# Substitutions in a minibinder against a Bacteroidota tRNA-specific adenosine deaminase

The surface covered by this 92-residue minibinder comprised the C-terminal helix of a Bacteroidota tRNA-specific adenosine deaminase, the end of another helix and several nearby loops. All structures, and all gains, losses and ties described here, were computed rather than measured.

Target sequence: MLHTYDETYYMKIAIEEAKKAFNIGEIPVGAVIETKGKIIAKAYNQCETLNDVTAHAEMIAFSIASEYLGSKNLKDCNLYVTLEPCSMCAGASYWTKLNKITYGVACKKTGFTKISKSLTHPKTKIVGNVLEKDCLNLLKKFFKSKR

Starting binder sequence: GKEEIEFLKDVRDYYRHMIRRLRRMIRFFKRQLRIVLAELREAGFKSKYLQRKAKRLRRKIRGYKGRLAEYKFQLKQTKKALKAAEAAEAAN

Structure prediction before any mutation:
Amino acid sequence: MLHTYDETYYMKIAIEEAKKAFNIGEIPVGAVIETKGKIIAKAYNQCETLNDVTAHAEMIAFSIASEYLGSKNLKDCNLYVTLEPCSMCAGASYWTKLNKITYGVACKKTGFTKISKSLTHPKTKIVGNVLEKDCLNLLKKFFKSKR
Amino acid sequence: GKEEIEFLKDVRDYYRHMIRRLRRMIRFFKRQLRIVLAELREAGFKSKYLQRKAKRLRRKIRGYKGRLAEYKFQLKQTKKALKAAEAAEAAN
Repeated sequence: MLHTYDETYYMKIAIEEAKKAFNIGEIPVGAVIETKGKIIAKAYNQCETLNDVTAHAEMIAFSIASEYLGSKNLKDCNLYVTLEPCSMCAGASYWTKLNKITYGVACKKTGFTKISKSLTHPKTKIVGNVLEKDCLNLLKKFFKSKR
Repeated sequence: GKEEIEFLKDVRDYYRHMIRRLRRMIRFFKRQLRIVLAELREAGFKSKYLQRKAKRLRRKIRGYKGRLAEYKFQLKQTKKALKAAEAAEAAN
């Protein structure tokens, strides 16, 4: 029987990915994809590094997970991301048929929940505010350090 | 409150800095592209090396322009949020 961890466990790992982004001068967003208790993708924001406006942690994580499974279909997969996905990443998740999106801190400016509930697949579960303060504090530290 | 205002100011300043940097990078690589295209014209468009170099430069400029457009959008949204936060604080 597989050992099942709660959302906090996976979000802590996503925070460690966000710290990798922080350390290279990227906005610190980290993402983890898990299926049946197994982590199959870990990624962090690389928009500056890859010179690609779409190189968000989620997008990179989707690509890794699809390669791992040999499939575009991620219906048994759960995404844990430190910042509420933007509309691009939420829309991308629709096509993967992702089981669940768990996010840390809400993005009041550009988060997908402010735009449309229809951006994610109807069957995708949405859970927010997991380790919210830790995720927010990392963002605050990053932007303060860039004065 | 005051903490939110300070955070938004830091975000605003970050995007302002990144926009300035991206504009400089675009100008620099456009200048490099003009040089490569002049060299290609002299070579009669036969150099595969120069053709690949021009293609790499165009791809790089396209990436910078994409990021510039996104960061301008983020700056605009941050300024809106900051103005709203300052108005709320002043009303208290």

Binder helix 1 initially lay against target I27, E48 and residues between L139 and R147, while helix 2 met target E48, N51, V53, K109 and T110. Each variant was made from and compared with the best design so far, called the template. Residues belong to the binder unless marked as the target's.

## H17K

H17K increased predicted affinity. H17, in helix 1, had no stable target contact, whereas lysine hydrogen-bonded to the backbone of target K146, probably helped by its longer reach. The gain came despite loss of the R21 salt bridge to target E48 and of A81 packing on target K109. This variant became the template.

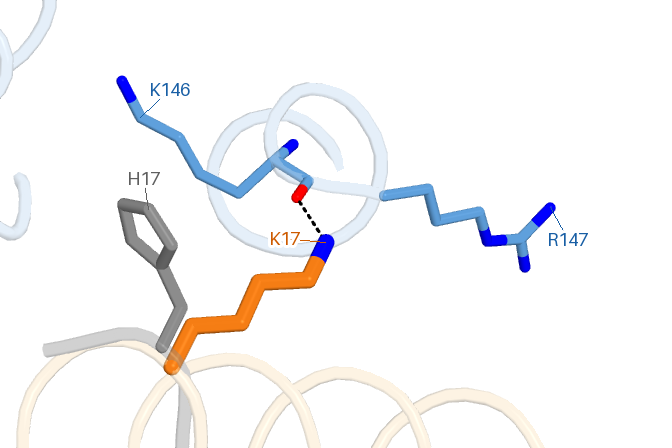
H17K near target K146 and R147, with the old side chain in gray, the new one in orange and target residues in blue. Each close-up shows one of several predicted models, with close polar atoms joined by dashes; the discussion ignores those that don't recur across predictions.

## F7N, K17S and K60I

Together, F7N, K17S and K60I gave a much poorer predicted binder that could not be placed reliably. F7 had packed against target L139, K140 and F143, and the K60 backbone had hydrogen-bonded to target N51. Polar asparagine plausibly suited the greasy patch poorly, and serine may have been too short to reach target K146, but these effects were not separated.

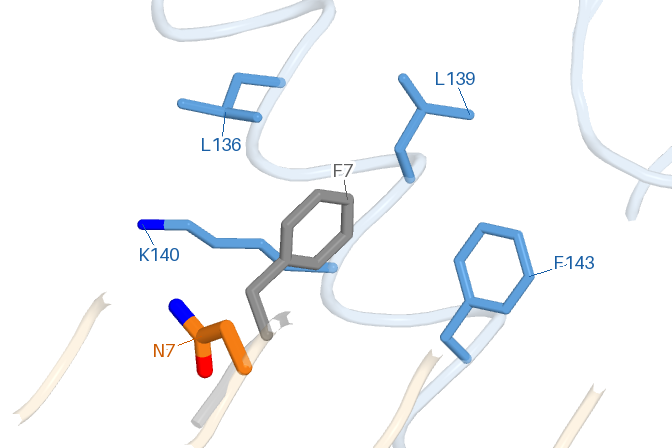
F7N overlaid on the template pose, with target L139, K140 and F143.

## K60D, Q77M and A88K

The helix 2 substitutions K60D, Q77M and A88K were computed to be favorable and were carried forward. D60 preserved the backbone hydrogen bond to target N51. Q77 had packed on target K109 and T110, whereas methionine met only T110, and position 88 stayed clear of the target. Y15 gained packing on target I27, but the improvement could not be assigned to any one change.

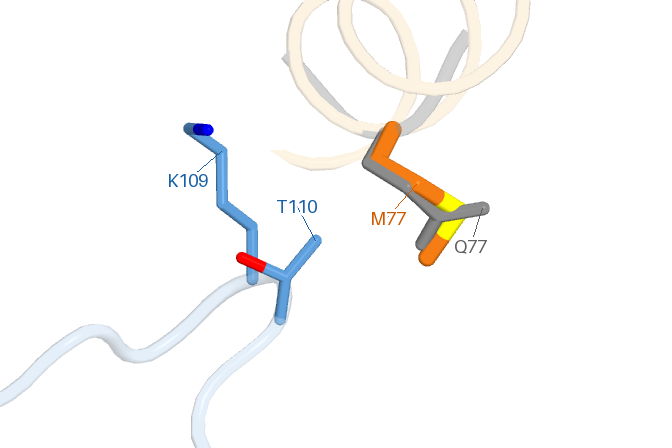
Q77M beside target K109 and T110.

## D10E, Y14M and Q74D

With D10E, Y14M and Q74D, predicted affinity decreased sharply and no dependable pose emerged. In the template, D10 formed a salt bridge with target R147, Q74 hydrogen-bonded to target K109, and Y14 lay against target I27, F142, F143 and K146. Flexible methionine may have replaced that broad ring poorly, although all three substitutions disturbed contacting positions.

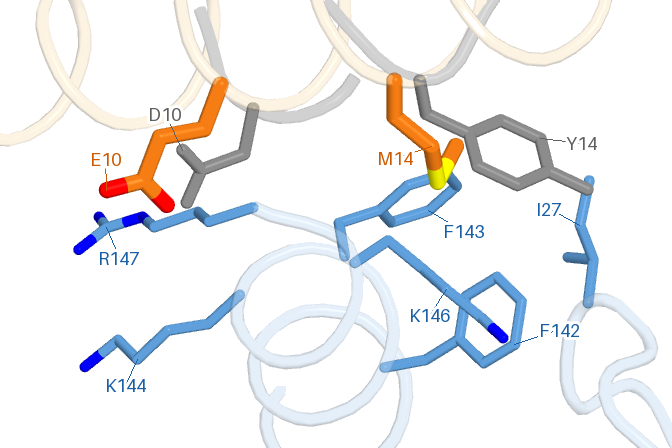
Y14M and D10E overlaid on the template pose, with target I27, F142, F143 and R147.

## F7Y, D10T and Y14I

Combining F7Y, D10T and Y14I was computed to be strongly unfavorable, leaving the binding mode uncertain. All three original residues had packed on target F143 from one face of helix 1. The variant added a hydroxyl near a hydrophobic patch, removed the charge paired with target R147 and exchanged a ring for a branched chain, any of which could have contributed.

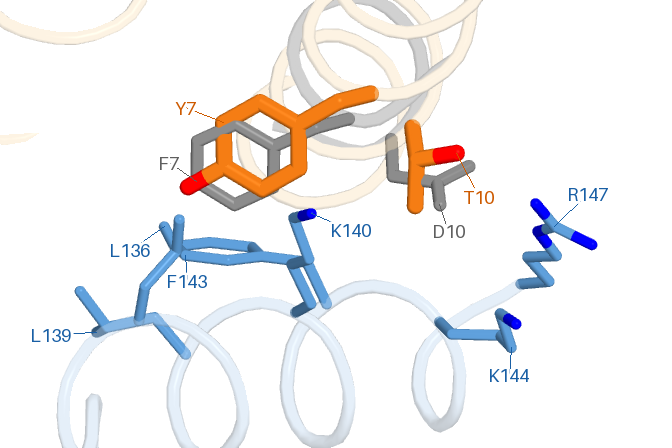
F7Y and D10T overlaid on the template pose, with target L139, F143 and R147.

## D10A, D60E and E70V

The variant carrying D10A, D60E and E70V was a far poorer predicted binder. A10 still packed on target F143 and R147 but could not form the salt bridge, which D13 took up instead. E60 added a hydrogen bond to target N51, V70 retained packing on target V53, and Q74 lost its bond to target K109. A salt bridge from position 13 may not have been an equivalent replacement.

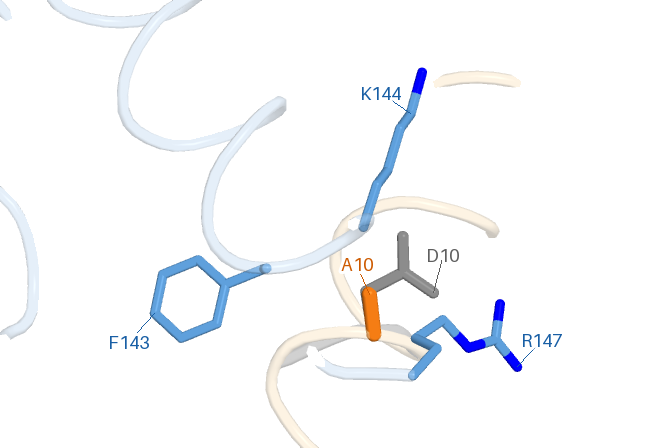
D10A near target F143, K144 and R147.

## R21H, D60T and T78Y

Predicted affinity decreased with R21H, D60T and T78Y. T60 kept the backbone bond to target N51, while H21 and Y78 lost their predecessors' marginal contacts with target E48 and K109, respectively. Elsewhere, Y15 packing on target I27, Y64 packing on target N51 and the Q74 bond to target K109 disappeared, suggesting a diffuse loosening of the interface.

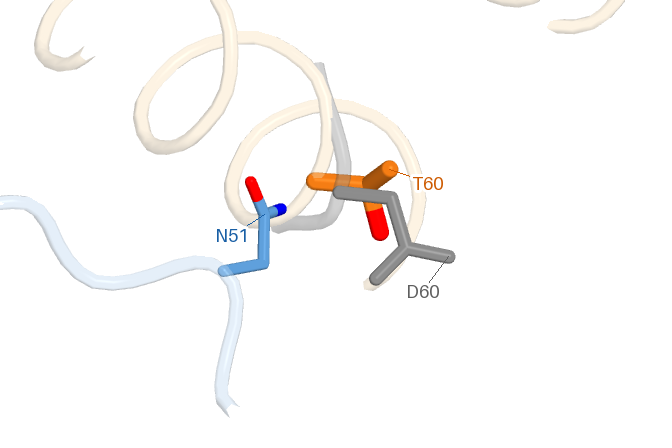
D60T beside target N51.

## F28L

F28L left predicted affinity essentially unchanged and was not retained. Neither hydrophobic side chain engaged the target from this helix 1 position. E3 gained packing on target K140, while Y15 lost contact with target I27.

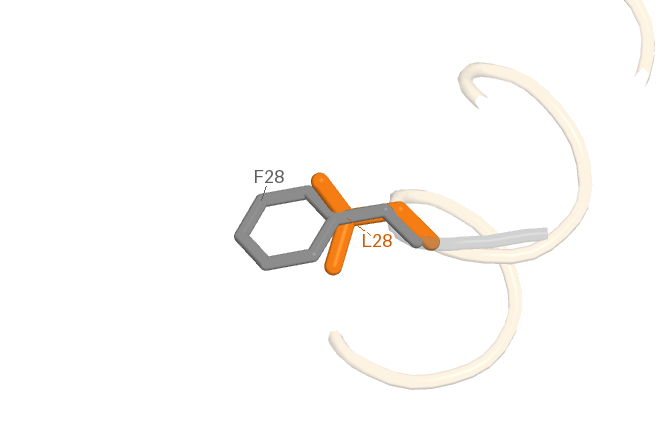
F28L, with no target residue close enough to be drawn.

## R67A

On its own, R67A was computed to be unfavorable. From helix 2, arginine had packed on target E48, N51 and V53, forming a salt bridge with E48 and a hydrogen bond with N51. Alanine merely grazed target V53, and the Y64 backbone bond to target N51 also disappeared. Arginine's length and charged, hydrogen-bonding tip thus appeared to tie these target residues to the binder.

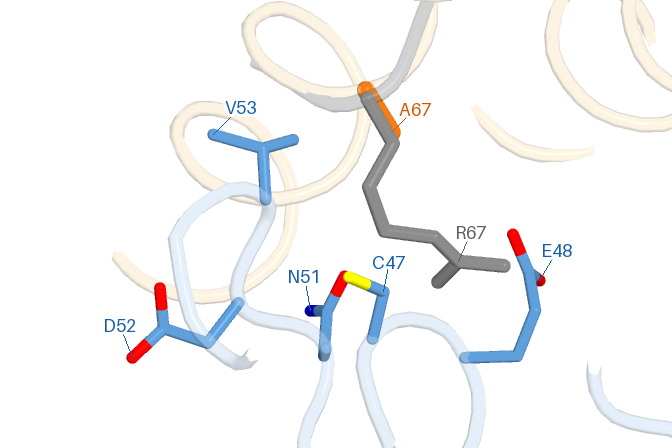
R67A facing target E48, N51 and V53.

## Y15K, G63D and M77V

Y15K, G63D and M77V produced a much poorer predicted binder with no convincing placement. Y15 had packed on target I27 and M77 on target T110, while G63 only brushed target N51. Aspartate might have crowded the space left by glycine, and β-branched valine might have weakened helix 2, but neither explanation was tested alone.

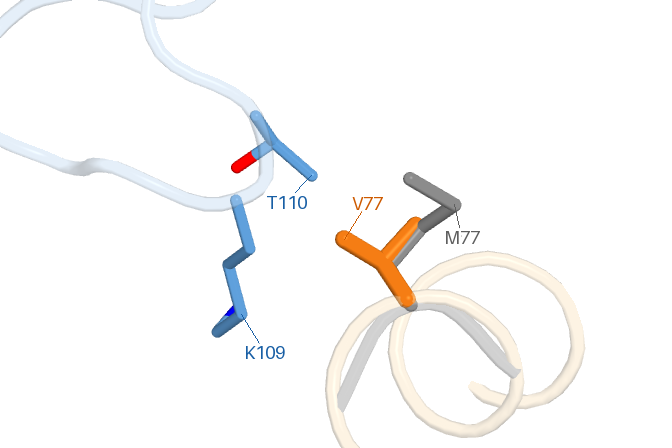
M77V overlaid on the template pose, with target K109 and T110.

## R67Y, E70D and Y71F

Introducing R67Y, E70D and Y71F caused a large decrease in predicted affinity, and the pose became unreliable. The substitutions removed both the charge of R67 and the Y71 hydroxyl, the likely donor in its hydrogen bond to target E48. That carboxylate may have been left without polar partners, while the residue packing on target V53 from position 70 was also shortened.

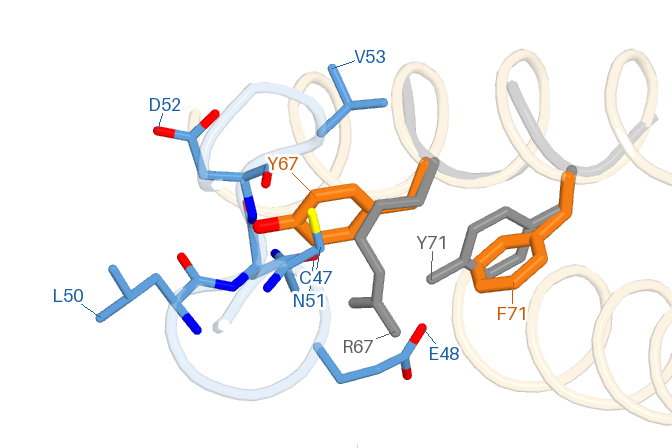
R67Y and Y71F overlaid on the template pose, with target E48, N51 and V53.

## G66A

G66A was computed to be neutral, and the template was kept. Glycine in helix 2 had scarcely reached target V53, whereas the alanine methyl group packed against it. This small hydrophobic contact was accommodated without a clear benefit.

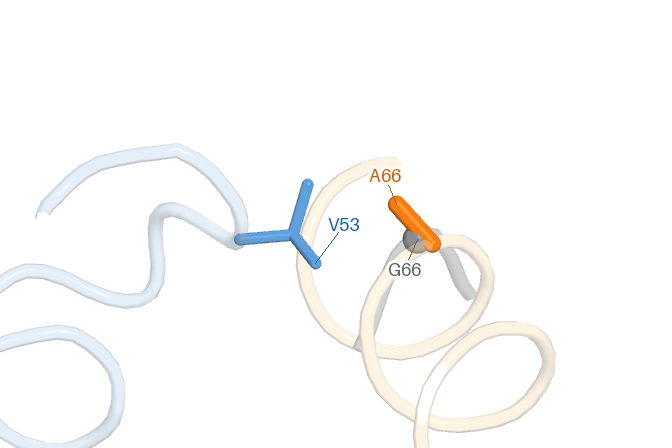
G66A beside target V53.

## D10E

D10E alone gave a far poorer predicted binder. Glutamate preserved the salt bridge with target R147 and packing on target F143, while its other packing shifted from target R147 to K144. These similar contacts did not explain so large a loss, although the extra methylene may have strained the geometry. The substitution could by itself have accounted for the earlier decrease with D10E, Y14M and Q74D.

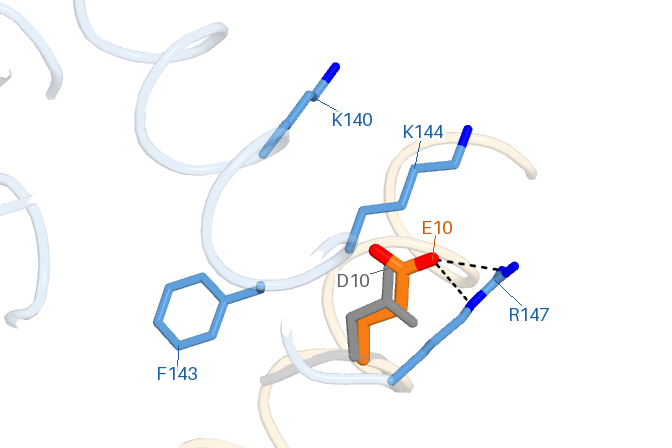
D10E near target F143, K144 and R147.

## D10L, Y64L and R67S

The combination of D10L, Y64L and R67S was computed to be highly unfavorable. L10 packed only on target K144, with no salt bridge, and L64 and S67 lost their hold on the region around target N51. Y14 and Y15 left target I27, and D60 lost its bond to target N51. New packing of E4 on target K108 evidently did not offset this erosion along both helices.

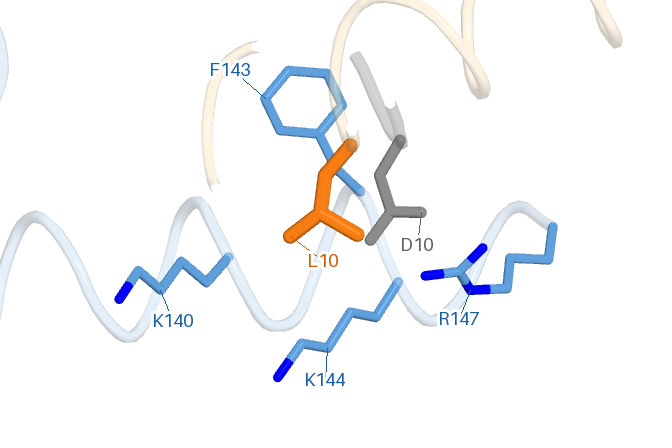
D10L near target F143, K144 and R147.

## F28L, Q32K and G66A

Predicted affinity increased with F28L, Q32K and G66A, and this variant became the template. A66 again packed on target V53, positions 28 and 32 made no lasting target contact, and Y15 left target I27. F28L and G66A had each been neutral, so Q32K or the combination may have been responsible. The contacts did not settle which.

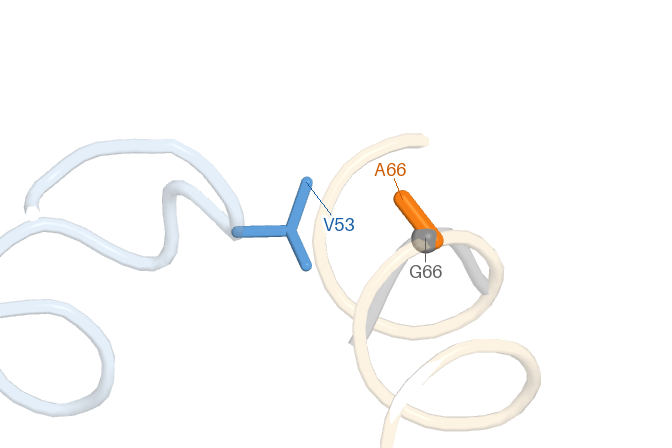
G66A next to target V53.

## F7L, A66S and Q74R

F7L, A66S and Q74R together decreased predicted affinity markedly, and no trustworthy pose was obtained. Leucine offered less surface than phenylalanine to target L139, K140 and F143, and serine placed a hydroxyl by hydrophobic target V53. Arginine replaced the neutral hydrogen-bonding partner of target K109 with a like charge. Each was a plausible contributor.

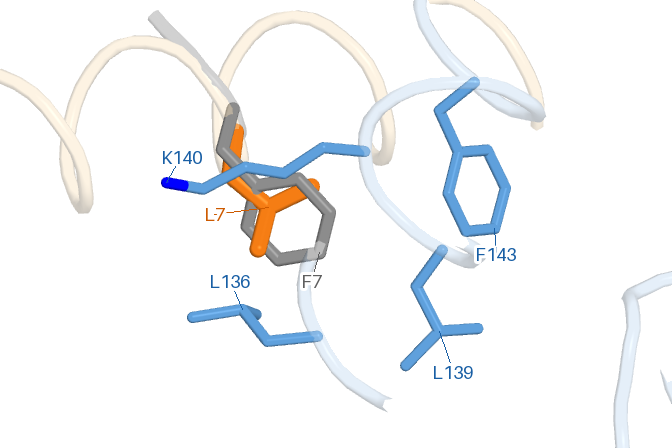
F7L near target L139, K140 and F143.

## D13N, I61V and A69I

The variant with D13N, I61V and A69I was a comparable predicted binder and was not adopted. None of these positions, the first in helix 1 and the others in helix 2, held a steady target contact before or after, consistent with their tolerance.

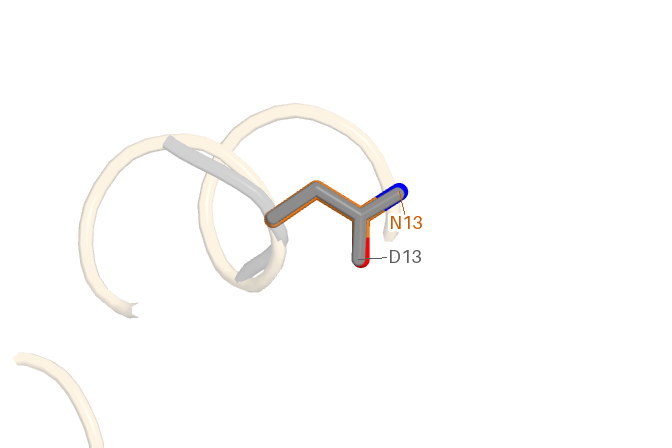
D13N, with no target residue near enough to be shown.

## K9R, R21Y and F29Y

K9R, R21Y and F29Y had little effect on predicted affinity, so the template stood. Old and new side chains at these helix 1 positions lacked persistent target contacts, and M18 lost its packing on target E48 without evident cost.

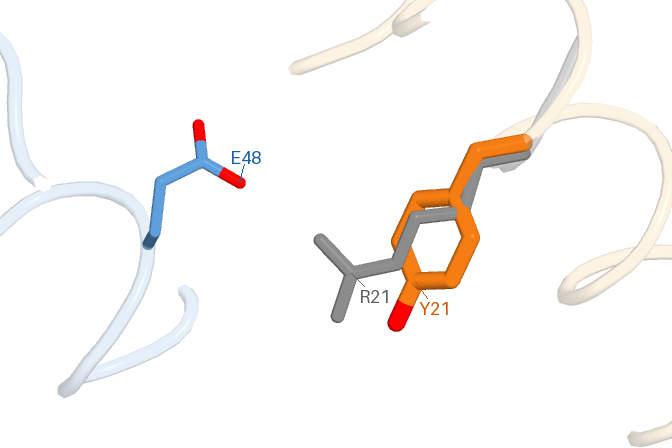
R21Y near target E48.

## Final design and the preferences of the target

The best design carried H17K, F28L, Q32K, K60D, G66A, Q77M and A88K. It was a far better predicted binder than the starting design, with a confidently modelled interface.

Final binder sequence: GKEEIEFLKDVRDYYRKMIRRLRRMIRLFKRKLRIVLAELREAGFKSKYLQRKAKRLRRDIRGYKARLAEYKFQLKMTKKALKAAEAKEAAN

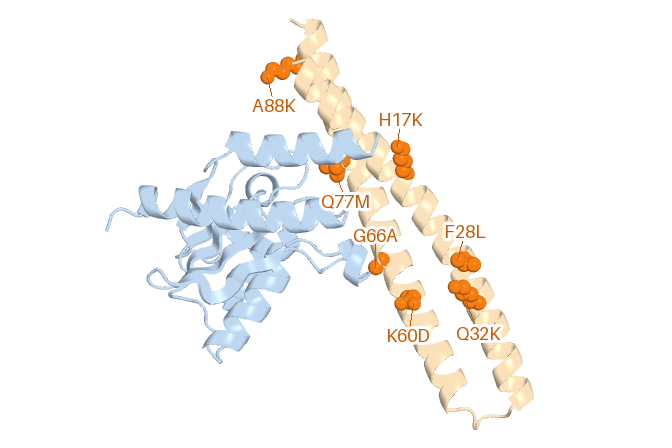
The final complex, with the target in pale blue, the binder in pale orange and side chains differing from the start as orange spheres.

On helix 1, the predictions favored a hydrophobic face of F7, V11 and Y14 around target F143, although the aromatic residues were only replaced alongside other substitutions. Polar contacts bordered this face, with acidic E3 paired with target K140, E6 and D10 with target R147, and K17 reaching the backbone of target K146. Lysine was preferred to histidine at position 17 and aspartate to glutamate at position 10, and every variant lacking D10 was a much poorer predicted binder.

On helix 2, the predictions favored long, basic R67 against target E48, N51 and V53. The supporting contacts, less directly tested, were the Y71 hydrogen bond to target E48, backbone bonds from D60 and Y64 to target N51, A66 and E70 packing on target V53, the Q74 bond to target K109, and F73 and M77 packing on target T110.

The computed results argued against lengthening or neutralizing D10, truncating R67, stripping target E48 of its polar partners, or altering several contacting residues around target F143 at once. Positions away from the interface were generally more tolerant.